# Mutating a minibinder on the surface of glucan endo-1,3-beta-glucosidase GV

On glucan endo-1,3-beta-glucosidase GV, an enzyme from a monocot plant, the binder covers a group of neighbouring helices and the loops beside them. This surface mixes leucines, prolines and glycines with polar and charged side chains. All structures and changes in binding described here come from computation on predicted interfaces, not from measurement.

Target sequence: MGAVHGVCYGMVGDNLPSRSDVVQLYKSRNIHAMRIYNPDQEALTALRGSGIFLILDVGGVDEVRRLGRDPSYAAGWVRSNVQAYYPDVLIRYIAVGNEVPAGDTGIILLAMQNVHNALASANLSSSIKVSTAVRFDVITNSFPPSSGVFRDPSGLVPIARFLDSTGAPFLANVYPYFAYRDDRGQNIRLNYATLQPGTTVRDNGNGLTYTSLFDAMVDSIYAALEKAGTPNVRVVVSESGWPSAGGFGASVENARNYNQGLIDHIRSGTPKRPGAIETYIFAMFNENRKPGDEVERNFGLFFPNKQPVYPTTFPN

Starting binder sequence: MKKRNRRDNLLTPEEAKKILKDYIEIFKDLVENGKKEKDPKKKKQYFNSAKLLLQVMIDLVEFYF

Modelled complex:
Amino acid sequence: MGAVHGVCYGMVGDNLPSRSDVVQLYKSRNIHAMRIYNPDQEALTALRGSGIFLILDVGGVDEVRRLGRDPSYAAGWVRSNVQAYYPDVLIRYIAVGNEVPAGDTGIILLAMQNVHNALASANLSSSIKVSTAVRFDVITNSFPPSSGVFRDPSGLVPIARFLDSTGAPFLANVYPYFAYRDDRGQNIRLNYATLQPGTTVRDNGNGLTYTSLFDAMVDSIYAALEKAGTPNVRVVVSESGWPSAGGFGASVENARNYNQGLIDHIRSGTPKRPGAIETYIFAMFNENRKPGDEVERNFGLFFPNKQPVYPTTFPN
Amino acid sequence: MKKRNRRDNLLTPEEAKKILKDYIEIFKDLVENGKKEKDPKKKKQYFNSAKLLLQVMIDLVEFYF
Repeated sequence: MGAVHGVCYGMVGDNLPSRSDVVQLYKSRNIHAMRIYNPDQEALTALRGSGIFLILDVGGVDEVRRLGRDPSYAAGWVRSNVQAYYPDVLIRYIAVGNEVPAGDTGIILLAMQNVHNALASANLSSSIKVSTAVRFDVITNSFPPSSGVFRDPSGLVPIARFLDSTGAPFLANVYPYFAYRDDRGQNIRLNYATLQPGTTVRDNGNGLTYTSLFDAMVDSIYAALEKAGTPNVRVVVSESGWPSAGGFGASVENARNYNQGLIDHIRSGTPKRPGAIETYIFAMFNENRKPGDEVERNFGLFFPNKQPVYPTTFPN
Repeated sequence: MKKRNRRDNLLTPEEAKKILKDYIEIFKDLVENGKKEKDPKKKKQYFNSAKLLLQVMIDLVEFYF
């Protein structure tokens, strides 16, 4: 049985523990799945025999373009980064790009096909699925959830069809925090945004009732997938989190409520899709070199010294 | 993360035109590499990628033009 909950291992920091220490922290905290953002050799070596499932991103857009343009390059990539480690490293998904802009969706599709074909040639394509991790803004009209559609179907519908045909999940980065922050707390109640009780919202278009913004956002993705003709594509939440400091709505209390609420909630799924939803919390550590707004450096469950920012409990 | 503009996931007509030109060049390279390739399996992969990209270009034209 695969893990239902994971944590993203972001590495944009100059004070983070060794890869071996990080793997041991995952194990000691009962965290059964990890996402990394490139084929870091030290991390892959440390993951051997660990029992931790892995989403392995290929890296940046330049790598995605190389994979898309050249099937032989993709075969080499799979040999070096997958065959050299699997099954000692439990690679579950390969993410071909993370939040890549619309102009590169055609190249993403070619790269996904080439990586999938290379896995098939190695007899691994039934075990290791190929996808791409999208920013939530690929969905437009996300309120109410039933109104959700792909903003650019020329890019996303072919991707969704690929995922359907190969049995791969749709990987989505879903952040109620940013929706709440952008709303400035005016229309979105904090308890709805942080997976806490007290607010219900009815979607008259599908007749369902929502008790969290997380569920509403995920079900807007399912609405888009249904309208694209791919209702059976499963959503995996490849990032979700809440910052403990650095901006509006960011606090230790809110971050703990969201992330513990998420850990407790994902076994139940959403109103459109009951049952467990595979989810990766962003992120394992505060990342002191991450660019952008101050909140971006405060997403960690742990400080770089491996002390918790706040207590959390992952189930066995 | 700042409020994300809808343009982050839509192209302007000028951006779509530029992307189409890039895809045409990639398509030409895929066909040429397919013609040069000696391994029948890899040869088919080049041509299948070219066919997939052609459909992507059709969809791009239909949506943006």

The binder has 65 residues, arranged as an N-terminal loop and two helices. Its loop reaches target residues including R135, D137 and R151. Helix 1 lies against the target's G103, G106, I107 and R69, while helix 2 runs from the target's P71, across L109 and L110, to D152, P153 and S154. Each step makes one mutation in the incumbent, the best design so far, and is judged against it.

## Step 1: L52E

Problem: What happens when L52, midway along binder helix 2, becomes glutamate?

Solution: With L52E, predicted affinity falls sharply, and the starting design remains the incumbent. The leucine rests against the target's L109, L110 and Q113, whereas the mutant cannot be placed reliably on the target. The likely cause is that a carboxylate must shed water to sit beside two leucines, with no positive partner there to compensate.

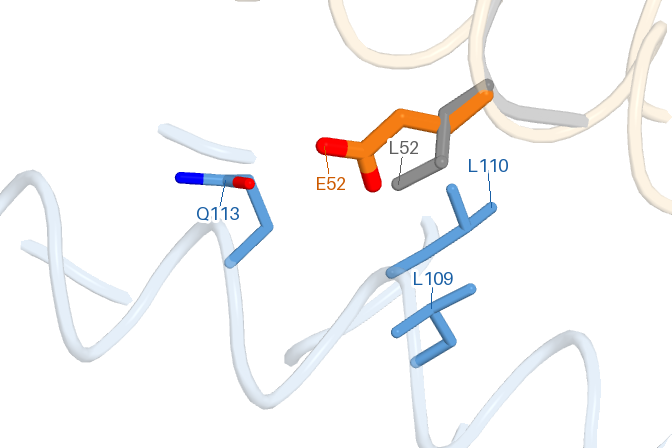
L52E is overlaid on the earlier pose beside target L109, L110 and Q113, with the old side chain gray, the new one orange and the target's residues blue. These views use one predicted model apiece and draw its polar contacts as dashes; a bond that most other predictions lack is treated as absent in the text.

## Step 2: L30D

Problem: How does the design respond to aspartate in place of L30, in binder helix 1?

Solution: L30D ranks far worse and is discarded. The leucine only grazes the target's R69 and L110, yet without it no dependable binding arrangement emerges. Aspartate favors helices much less than leucine does, and its charge may also disturb packing within the binder. A light contact need not mean that a position is free to change.

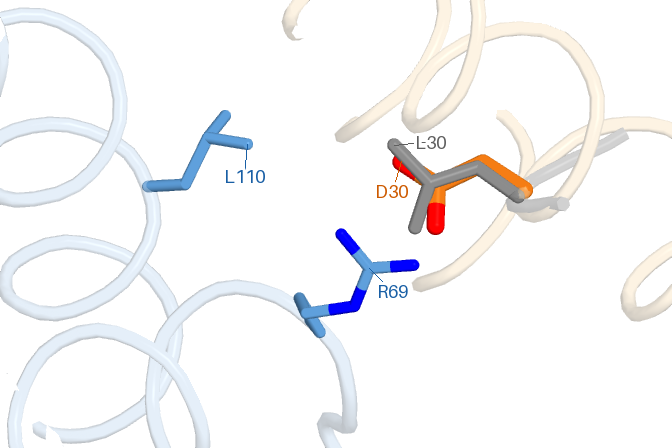
L30D is superimposed on the earlier pose, with target R69 and L110.

## Step 3: S49N

Problem: What follows when S49, in binder helix 2, becomes asparagine?

Solution: Predicted affinity rises, and S49N joins the incumbent. Serine hydrogen-bonds to the target's N114; asparagine keeps that bond and also reaches the target's L110. Elsewhere, a salt bridge from binder D29 to target R69 disappears, as does a hydrogen bond from binder Y46 to target D70. The closer fit of the longer side chain appears to outweigh both losses.

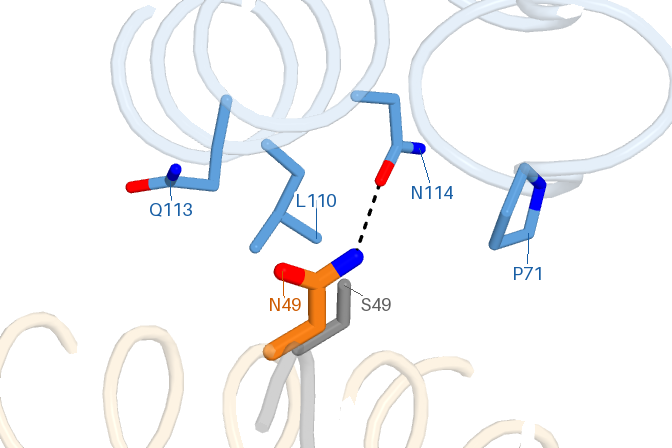
S49N is shown with target P71, L110, Q113 and N114.

## Step 4: Y64N

Problem: Near the end of binder helix 2, what does asparagine do in place of Y64?

Solution: The modelled interaction gets much weaker, so Y64N is dropped. Tyrosine both lies against the target's D152 and hydrogen-bonds to it, while asparagine merely brushes S154. An amide can form hydrogen bonds too, but this one probably lacks the reach and the broad face of the ring.

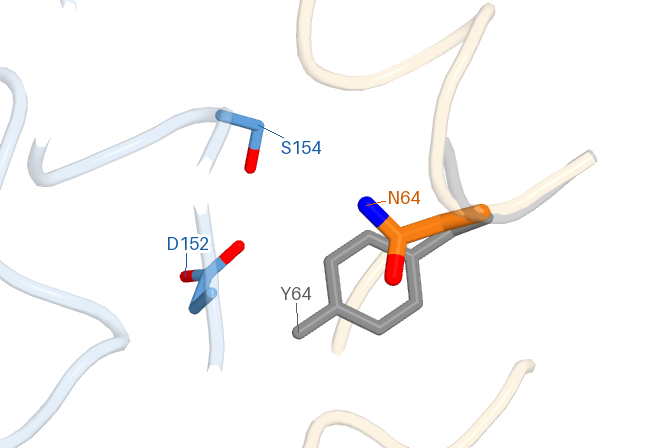
Y64N appears beside target D152 and S154.

## Step 5: V56E

Problem: What is the effect of exchanging V56, in binder helix 2, for glutamate?

Solution: V56E is predicted to be very harmful, and valine stays. It makes only marginal contact with the target's G106 and L109, but the glutamate variant has no trustworthy placement at all. As at position 52, a charge facing this largely nonpolar patch is a plausible cause, and the longer side chain may also crowd it.

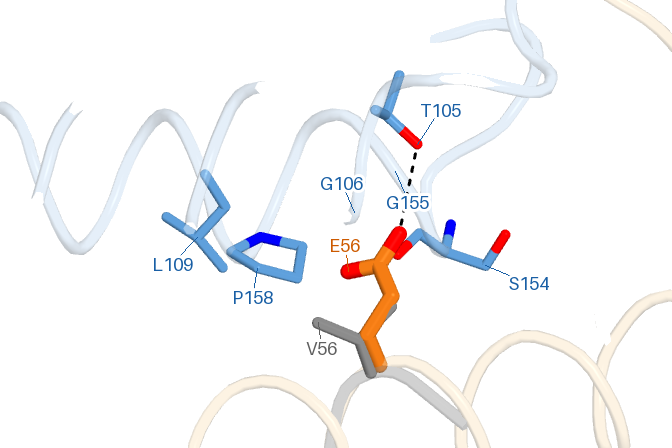
V56E is drawn among target T105, G106, L109, S154, G155 and P158.

## Step 6: Y46W

Problem: Early in binder helix 2, how does tryptophan compare with Y46?

Solution: Y46W ranks better and is carried forward with S49N. Both rings lie on the target's P71, so the partner is unchanged, though the larger indole may cover the proline more fully. Two contacts also firm up elsewhere, binder L30 with target L110 and binder V56 with target G106. Part of the benefit may therefore come from snugger seating of both helices.

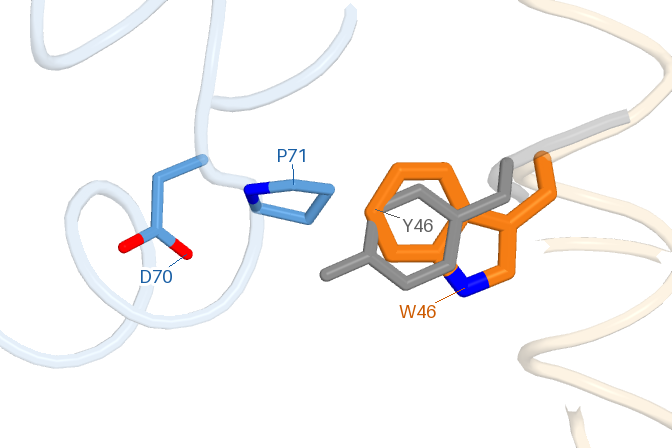
Y46W is shown next to target D70 and P71.

## Step 7: F63K

Problem: What happens if lysine replaces F63, late in binder helix 2?

Solution: Predicted affinity decreases steeply with F63K, and the incumbent stands. Phenylalanine presses against the target's D152 and P153, whereas lysine hardly meets D152 and S154. Binder D8 gains a backbone hydrogen bond to target R151, but binder L30 and V56 lose their packing. A flexible, charged chain seems a poor substitute for a flat ring on proline, even with an aspartate nearby.

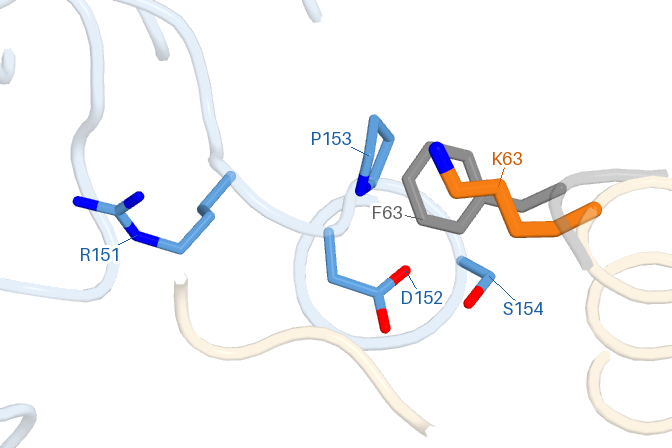
F63K appears with target R151, D152, P153 and S154.

## Step 8: K2R

Problem: In the binder's N-terminal loop, what comes of turning K2 into arginine?

Solution: K2R ranks about the same and is not adopted. Lysine has no consistent partner, while arginine forms a salt bridge with the target's E99 and lies against Y175 and F178. These added contacts do not explain the unchanged result. Perhaps the cost of ordering a mobile tail cancels them.

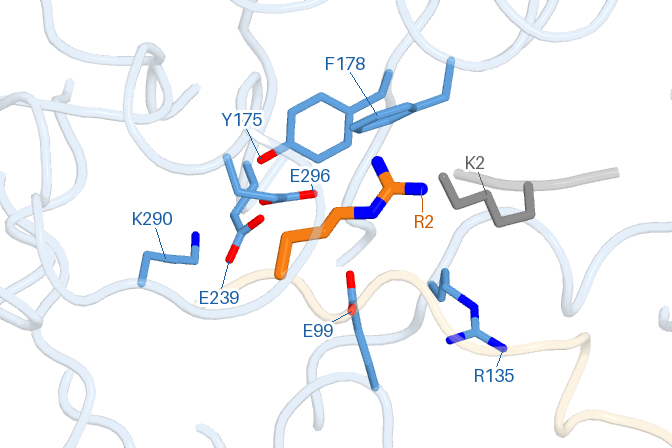
K2R is shown with the old binder overlaid on the new pose, near target residues including E99, Y175 and F178.

## Step 9: L52A

Problem: Back at binder position 52, how does alanine fare?

Solution: L52A makes the modelled interaction weaker, so leucine is retained. Its packing against the target's L109 and Q113 dwindles to a faint touch. Binder N49 gains a hydrogen bond to Q113, but binder L30 loses its hold on target L110. Since alanine brings no charge, this suggests that leucine's nonpolar bulk matters in itself.

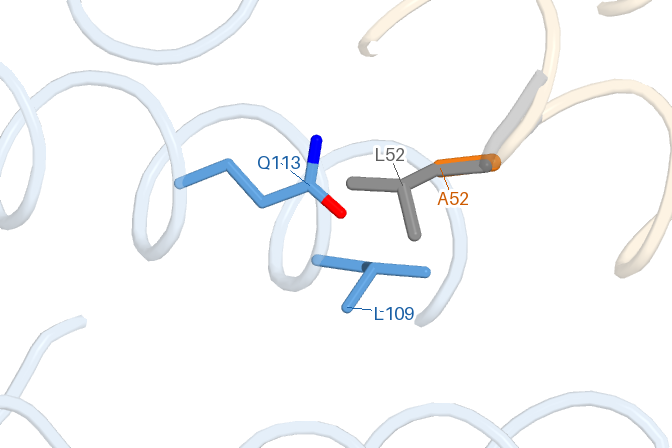
L52A is drawn beside target L109 and Q113.

## Step 10: F63I

Problem: What does isoleucine do at binder position 63?

Solution: F63I ranks worse and is set aside. Contact moves from the target's D152 and P153 to P153 and S154, and the binder shifts. Binder Y64 no longer rests on D152, nor binder L30 on target L110. Hydrophobic character alone is apparently insufficient, perhaps because a branched chain cannot reproduce the shape of a ring.

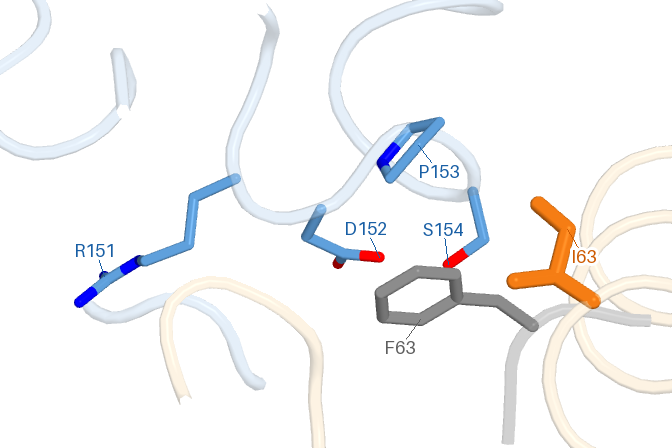
F63I is shown against target R151, D152, P153 and S154.

## Step 11: F63Y

Problem: And what does tyrosine do at the same position?

Solution: Predicted affinity falls with F63Y, leaving the incumbent unchanged. Tyrosine keeps contact with the target's P153 and hydrogen-bonds to the backbone of R151, but gives up packing on D152. The binder moves, and its L30 and V56 lose their contacts with target L110 and G106. Accommodating the hydroxyl may pull the helices out of place. Together, the three substitutions suggest a site fitted to a plain phenyl ring.

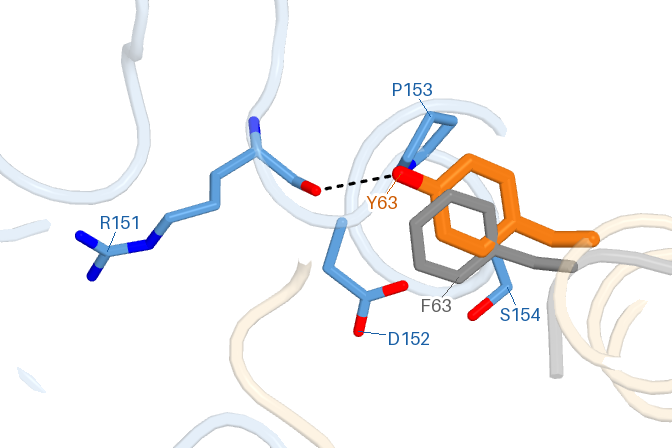
F63Y appears alongside target R151, D152, P153 and S154.

## Step 12: D59G

Problem: What results when D59, in binder helix 2, becomes glycine?

Solution: The modelled interaction gets stronger, and D59G joins S49N+Y46W in the incumbent. Aspartate lies against the target's S154, which glycine scarcely reaches. The new contacts arise in the binder's loop: K3 makes a backbone hydrogen bond to target R135, while R4 forms a salt bridge with target E99 and rests on F178.

Glycine usually destabilizes a helix, so removing the aspartate may relieve crowding or the cost of partly burying a charge. The local contacts do not explain why the distant loop responds.

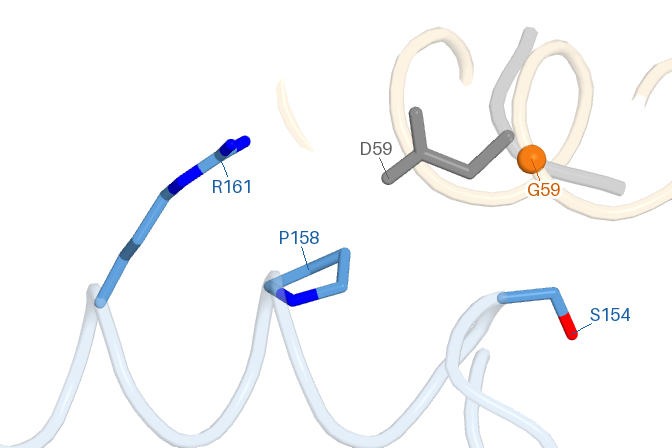
D59G is shown with target S154, P158 and R161.

## Step 13: Y23W

Problem: In binder helix 1, how does tryptophan compare with Y23?

Solution: Y23W is predicted to be harmful and is not kept. Tyrosine hydrogen-bonds to the backbone of the target's G103 and G106 and nestles against G106 and I107. Tryptophan retains only the packing on G106, and the contacts just gained by binder K3 and R4 vanish. Glycines leave the target's backbone accessible, and the tyrosine hydroxyl seems placed to use it in a way that indole cannot match.

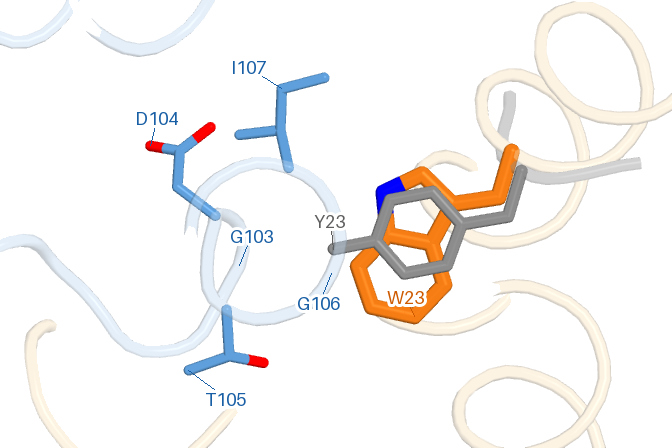
Y23W is drawn beside target G103, D104, T105, G106 and I107.

## Step 14: N9D

Problem: What changes when N9, in the binder's loop, becomes aspartate?

Solution: Predicted affinity is essentially unchanged by N9D, so the incumbent stays. Asparagine hydrogen-bonds to the backbone of the target's A102 and lies against D137. Aspartate instead forms a salt bridge with target R135, but sits near the like charge of D137. Binder K3 and N5 lose their backbone hydrogen bonds to R135, and binder R4 loses its salt bridge to target E99. The gain and the costs plausibly cancel.

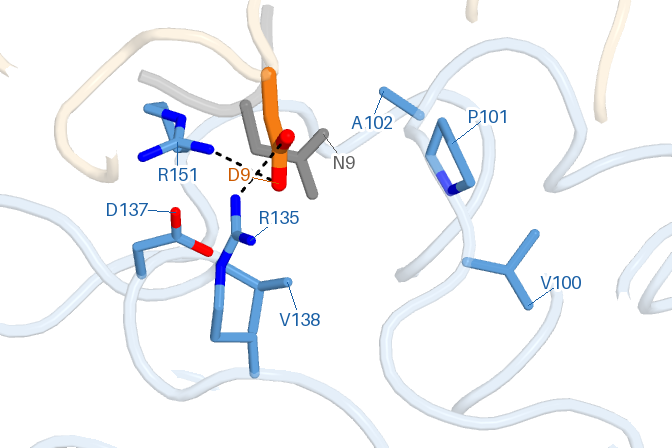
N9D appears among target residues including A102, R135 and D137.

## The final design: Y46W+S49N+D59G

The best design carries Y46W+S49N+D59G, all in helix 2. It ranks far better than the starting binder, and its interface is predicted with confidence.

Final binder sequence: MKKRNRRDNLLTPEEAKKILKDYIEIFKDLVENGKKEKDPKKKKQWFNNAKLLLQVMIGLVEFYF

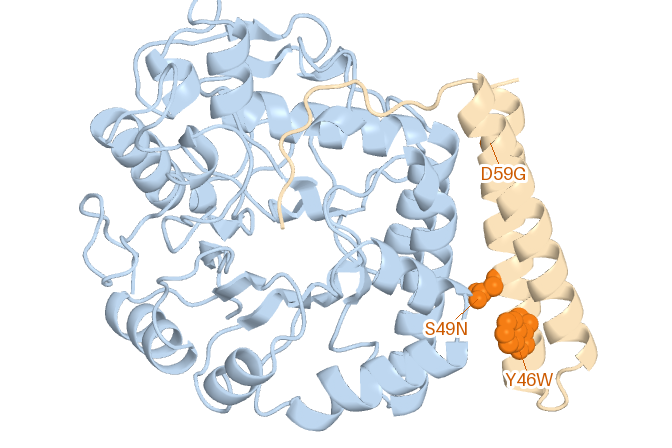
The whole final complex shows the target in pale blue and the binder in pale orange, with Y46W+S49N+D59G marked as orange spheres.

## What this target wants from a binder

The predictions favor a nonpolar binder face over the target's G106, L109 and L110, supplied by L30, L52, L53 and V56. Acidic residues at binder positions 30, 52 and 56 are strongly disfavored, and position 52 needs more bulk than alanine offers.

Around that centre, the predictions favor a particular ring at each site: tyrosine at binder position 23 for the backbone of target G103 and G106, tryptophan at 46 for P71, phenylalanine at 63 for D152 and P153, and tyrosine at 64 for D152. Substitutions to avoid are tryptophan at 23, asparagine at 64, and lysine, isoleucine or tyrosine at 63.

Asparagine is preferred to serine at binder position 49, where it meets both L110 and N114 of the target, and glycine is preferred to aspartate at 59. In the final model, binder R4 reaches the target's acidic E99, E239 and E296, yet new salt bridges from binder positions 2 and 9 bring no predicted gain. An added contact is best weighed against what it displaces elsewhere in the interface.